Minibinder variants against protein-L-isoaspartate O-methyltransferase

A glutamine on a helix, beside strands rich in valine and threonine, marked the binding site on the target, protein-L-isoaspartate O-methyltransferase from Alphaproteobacteria. Loops carrying acidic residues completed the surface. All structures and outcomes described here were predicted by computation and judged at the binding interface, and none was measured.

Target sequence: MDYALSRFNMIEGQIKTNRVTDPLVLDAMGEIPREAFVPNTKKGVAYIDDAVEVAKGRFLLEPMVMGRMLEAAELGEDDIVLDIGCNSGYSTAVLAKIVSTVVALECDEELAKTATETLNEQGIDNAVVVTGNLKDGVAKQAPYNVILFNGSIEELPDSIKNQLADGGRLVVVTSGKATMSTISVYTRNDEIFSKRDVMEAGVAPLPGFGVEKGFSF

Starting minibinder, 94 residues: MEKKVRIRVAYGKNASVFEFPGDYTKEEVLELSEKSVNEALGKDVKFPPSALEMLEKSKSGLITFKADNGYKIYIYVFEGEGILFVFVLVRKLN

Backbone model:
């Protein structure tokens, strides 16, 4: 396998061709070895233009989708980012090459352990993995300049919105009534949140964001 | 696992990592952070006395202050799994 060639082809053929122009995003995704964040049985498909399952029901986002979400986040080198549902740590590693600090949240203890180990092996020293319920965010360390979701959710919890700093950007994927999910960006200005839609894409759901039958409790 | 403090000082495109075994107070963490900044930069930067009050009052563990000689210091403190992570970003404001 020539992973360096596959990574170059991902950037040129999947990322740039889908209107991702931010040099910080292009450089980070071109540097981080995506194959290091997938199981050995999946390394041969690490760079396909699709999501990659890394544990039961848990997927790395399609490279184009991730690239578009990272571009939409308007990442800055001083940002503190909350990376929700970090899986094996790929999105965390890409973010860590761009921003000041990444707080990565993962609910699956084995995935969180894997993410920590792989980030350490990759020399990423500005990210910390927290195990906890995804819908809770990490309130103790709030606020965040950027909040990123690594899968679709049914409804964005207010508790997570409120963890966004003033001037912050929250990139969320919500499941729609059809088979497609909507990628949206919320921007906070004081107590006011504005929302814009970025694109539609098929995105696997994150655990723990479902609405209970007929009740919010 | 033994308790420790891990301090990462970022300055420009460089970073230095320092580890200190043991359990430390917020005041001691700031002292270690100041020493780590000065070791990493080869300077004699002084944190203002107000930095401790800021850290004690911080809900997120994030504080930002101006230090001597035109430096702006960002400190973000996060505790996990017996390690106190201290992320220090140093910027020159001239």

In the starting model, binder Y76 and F78 on strand 4 met that glutamine, target Q141, as did backbone hydrogen bonds from binder S60 and V77. Binder L62, F85 and F87 rested against the target's strands, while R8 and R91 formed salt bridges with target D125 and D78, respectively. Each trial made one change to the template, meaning the best design so far, and was compared with it.

Trial 1. G80N, on binder strand 4, was predicted to bind far more tightly. The glycine had made no consistent contact, whereas the asparagine lay against target V128 and hydrogen-bonded to the backbone of V129. An amide can pair with exposed backbone groups on a strand, which probably accounted for the gain. This variant became the template.

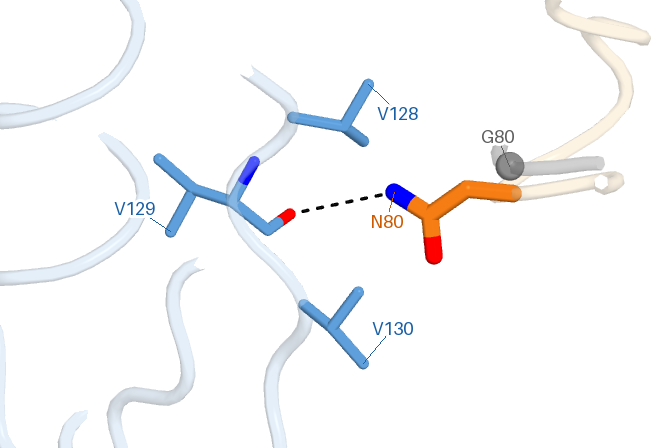
G80N beside target V128, V129 and V130, with the old side chain in gray, the new one in orange and target residues in blue. Dashes in these pictures mark polar contacts in a single prediction; the text counts only contacts that most of the models share.

Trial 2. With N80D at the same position, the design was predicted to bind far more weakly. Aspartate only grazed target V129 and V130, giving up both the V128 packing and the hydrogen bond. It matches asparagine in size but is charged and has no side-chain donor, suggesting that the target backbone needed a donor here. N80 stayed.

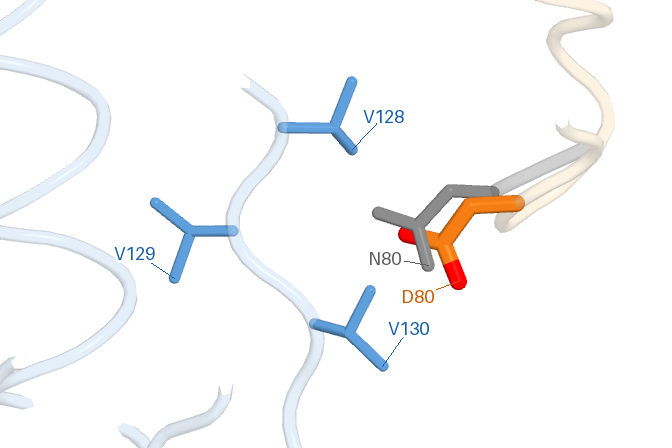
N80D with target V128, V129 and V130.

Trial 3. Y76F, on strand 4, was predicted to bind more weakly. The ring still touched target I80 and T101 and added V103, and binder F78 reached target V138. Without the hydroxyl, however, the hydrogen bond to the backbone of target Q141 disappeared, as did the bond from binder S60 to that residue. The extra packing apparently could not replace these polar links, and Y76 was retained.

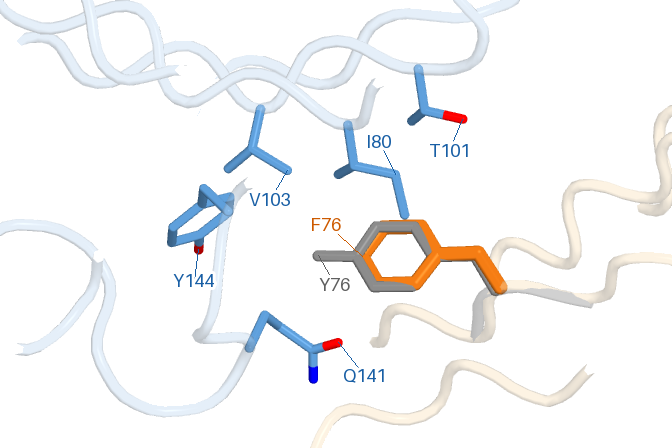
Y76F among target I80, T101, V103, Q141 and Y144.

Trial 4. The strand 3 change L62I gave a design expected to bind more weakly. Both isomers rested on target I80, and binder Y76 and F78 even gained contacts with target V103 and V138, respectively, so the contacts did not explain the loss. Branching nearer the backbone may have fitted this spot less well. The template kept L62.

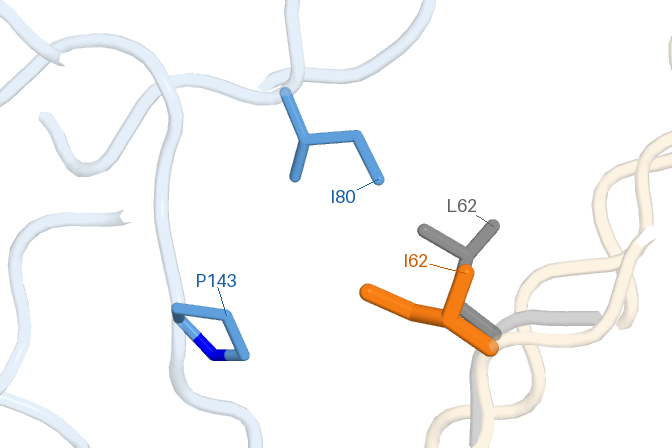
L62I near target I80 and P143.

Trial 5. N80K was predicted to bind more weakly. Lysine preserved the packing against target V128 and the hydrogen bond to the V129 backbone, while binder L89 picked up target D78. Nothing in these contacts accounted for the decline, though holding a long, charged chain in place may have cost more than holding a short amide. N80 was kept again.

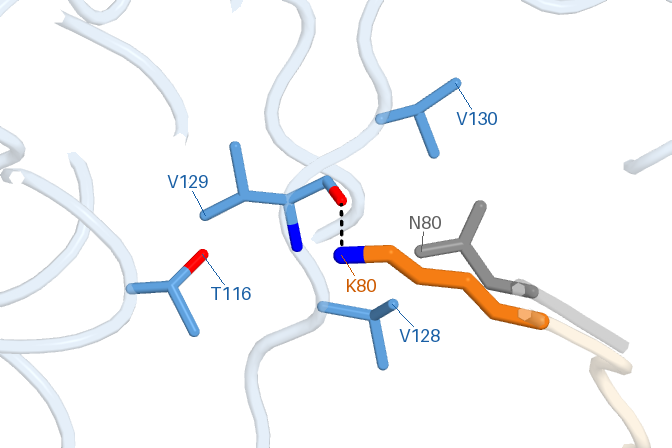
N80K alongside target T116, V128, V129 and V130.

Trial 6. After Y76H, the binder was modelled as binding far more weakly. Histidine held on to target I80 but lost T101 and the hydrogen bond to the Q141 backbone, and the bond from binder S60 to Q141 went too. The smaller ring seemed too short to span the surface that tyrosine had covered. The change was dropped.

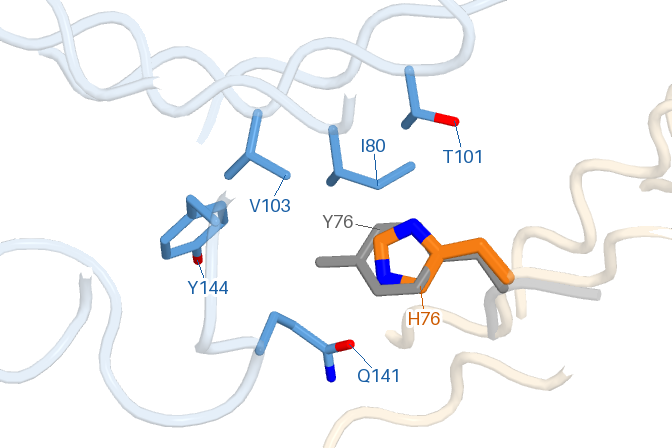
Y76H with target I80, T101, V103, Q141 and Y144.

Trial 7. F85V, on strand 5, was predicted to bind far more weakly. Phenylalanine had covered target V128, but the valine variant could not be placed reliably on the target, so its contacts were unknown. A large hydrophobic side chain may have been needed to reach V128 or to support the binder's own sheet. F85 remained.

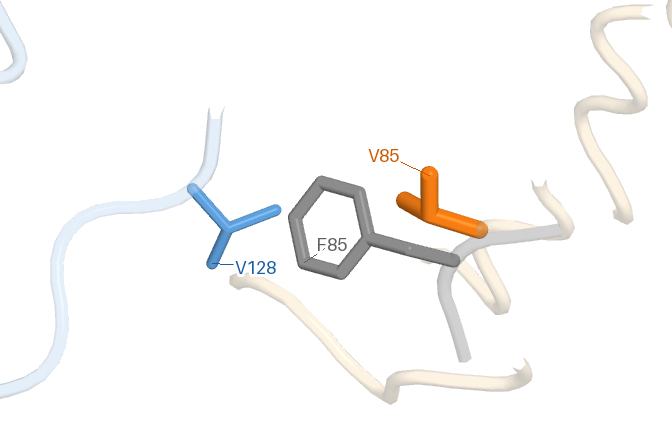
F85V and target V128.

Trial 8. The strand 4 change Y74R was predicted to make the design bind more tightly. Tyrosine had merely brushed target D78, whereas arginine hydrogen-bonded to the D78 backbone and to S100 and lay along I80. Binder L89 also met target D78, although binder S60 lost its bond to Q141. Arginine's aliphatic stem and donor-rich tip plausibly suited this border between a hydrophobic strand residue and polar loops. R74 joined N80 in the template.

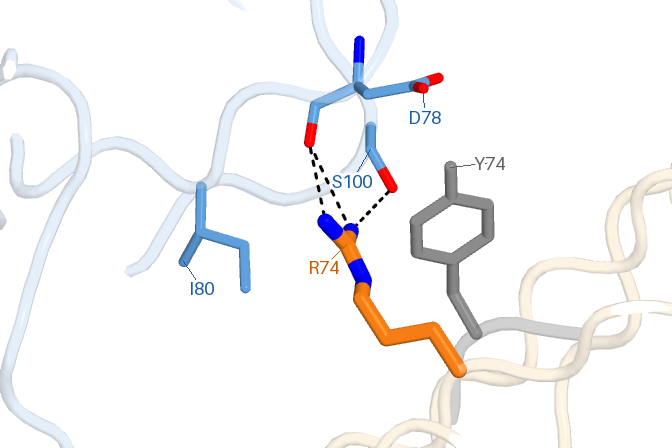
Y74R beside target D78, I80 and S100.

Trial 9. F78I, also on strand 4, was predicted to bind more tightly. Isoleucine kept the contacts with target V128 and Q141 and let go of V103, while the backbone hydrogen bonds from binder S60 and V77 to Q141 returned. Removing the bulky ring may have let the binder's backbone settle against the glutamine. I78 was carried forward.

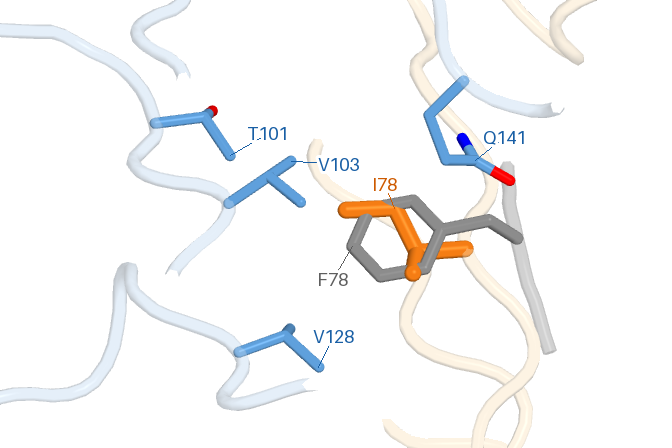
F78I among target T101, V103, V128 and Q141.

Trial 10. I78L left predicted binding about the same. Leucine touched target V128 and Q141, as isoleucine had, and regained V103 to no evident benefit. Together with the phenylalanine result, this suggested that a medium-sized aliphatic side chain mattered more here than reaching V103. The template kept I78.

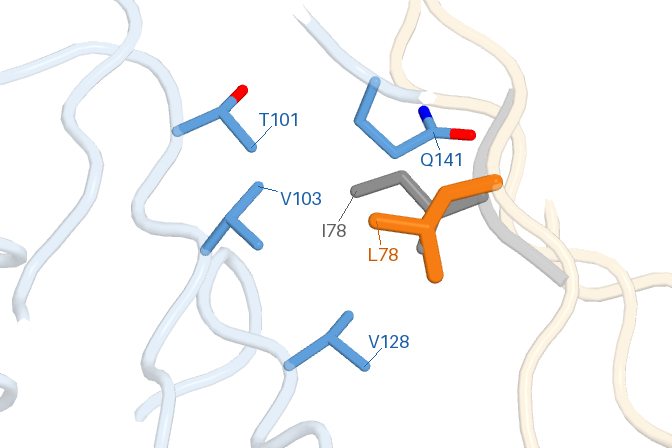
I78L with target T101, V103, V128 and Q141.

Trial 11. S60G, in a binder loop, made little difference to computed binding. Glycine lost serine's packing against target Q141 but preserved the backbone hydrogen bond, which requires no side chain. Binder E79 also formed a salt bridge with target K140, so either the serine packing was minor or the two effects offset each other. S60 stayed.

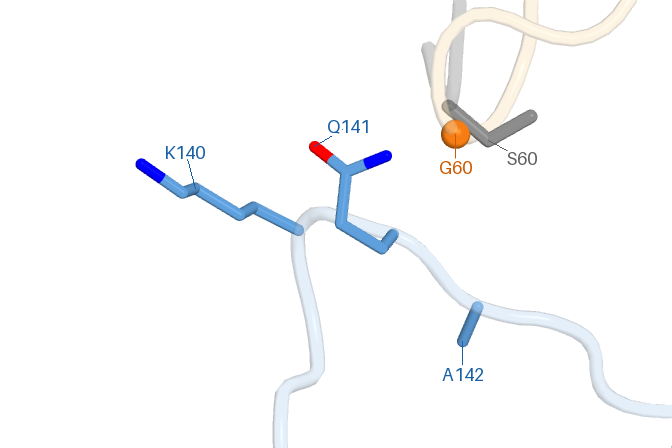
S60G near target K140, Q141 and A142.

Trial 12. With R6V on strand 1, the design was predicted to bind about as tightly as the template. Arginine had leaned on target D125 and hydrogen-bonded to its backbone, while valine made no lasting contact. Those interactions appeared dispensable, perhaps because binder R8 also engaged D125. The change was not adopted.

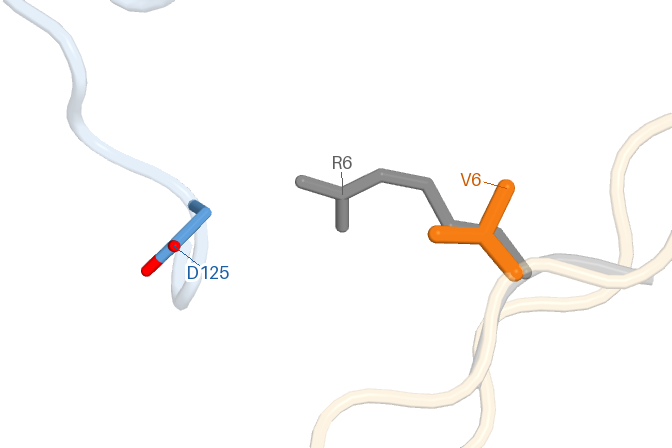
R6V and target D125.

Trial 13. R8E, further along strand 1, was predicted to bind far more weakly. Arginine had contacted target D125 and N126 and formed a salt bridge with D125, but the glutamate variant yielded no trustworthy arrangement of the complex. Reversing the charge probably turned attraction to this loop into repulsion. R8 was retained.

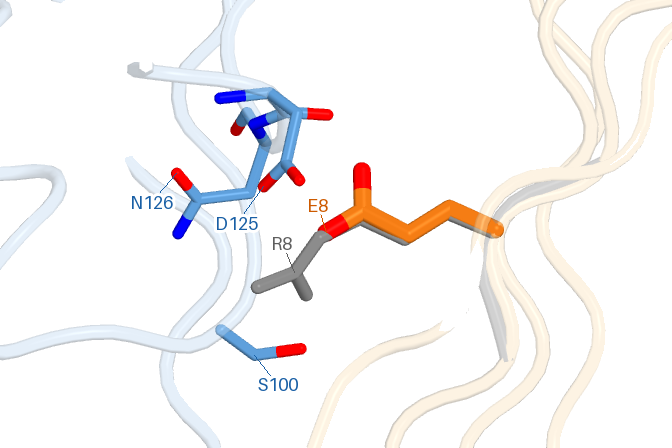
R8E overlaid on the template's pose, with target S100, D125 and N126.

Trial 14. Y76H, now made in the template carrying R74 and I78, was predicted to bind more weakly. Histidine again touched only target I80, losing T101, V103 and the hydrogen bond to the Q141 backbone. Binder S60 and V77 also lost their bonds to Q141, though binder N80 gained target V130. The decline was milder than in trial 6, but both results suggested that tyrosine helped hold the network around Q141 together. Y76 stayed.

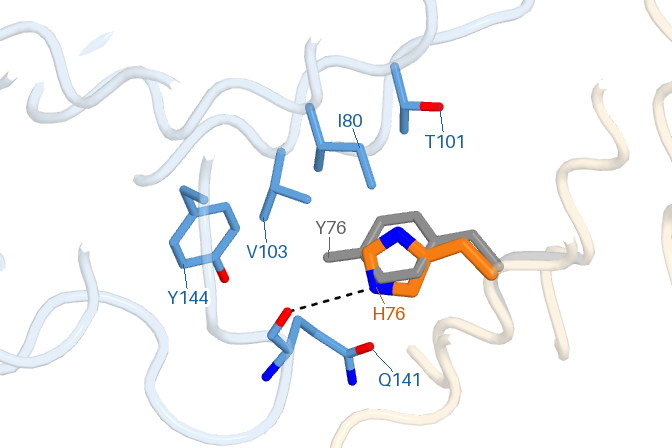
Y76H in the updated template, among target I80, T101, V103, Q141 and Y144.

Trial 15. The binder loop change K59P left predicted binding essentially unchanged. Lysine and proline each only skimmed target K140. The position seemed peripheral enough to tolerate both the lost charge and a stiffer backbone, and the template kept K59.

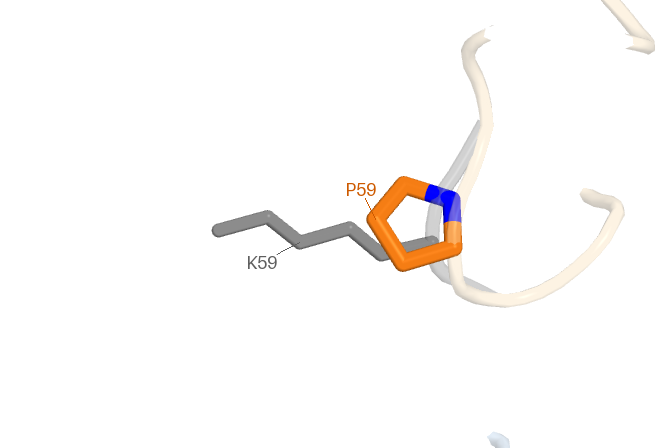
K59P on the binder, with no target residue near enough to be drawn.

The best design overall was the template from trial 9, which carried Y74R, F78I and G80N. It was predicted to bind far more tightly than the starting design, and its interface was modelled with confidence.

Final sequence: MEKKVRIRVAYGKNASVFEFPGDYTKEEVLELSEKSVNEALGKDVKFPPSALEMLEKSKSGLITFKADNGYKIRIYVIENEGILFVFVLVRKLN

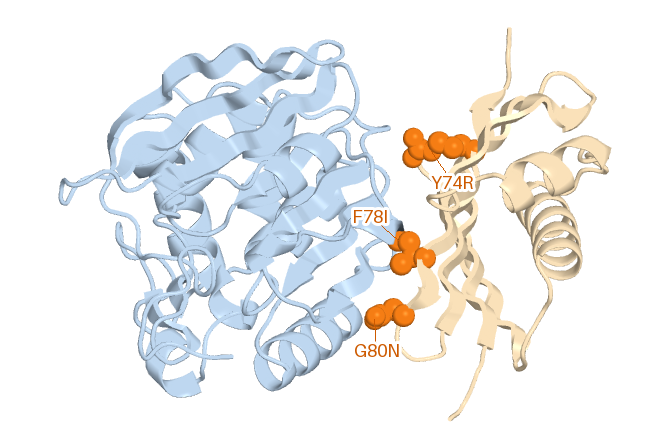
The whole final complex, with the target in pale blue, the binder in pale orange and side chains that differ from the start as orange spheres.

The predictions favored a binder whose strand 4 combined hydrophobic packing with hydrogen bonds to the target's backbone. That meant arginine at 74 for target D78, I80 and S100, tyrosine at 76 to span from target I80 to Q141, isoleucine or leucine at 78 against target V128 and Q141, and asparagine at 80 for the backbone of target V129. Around that strand, they favored leucine at 62 on target I80, phenylalanine at 85 on target V128, and arginine at 8 opposite target D125. Binder F87 and R91 also contacted the target but were never varied, while positions 6, 59 and 60 each tolerated the one substitution tried.

The changes to avoid, according to the predictions, were acidic side chains at binder positions 8 and 80, lysine in place of N80, phenylalanine or histidine at 76, valine at 85, isoleucine at 62, and a return to phenylalanine at 78.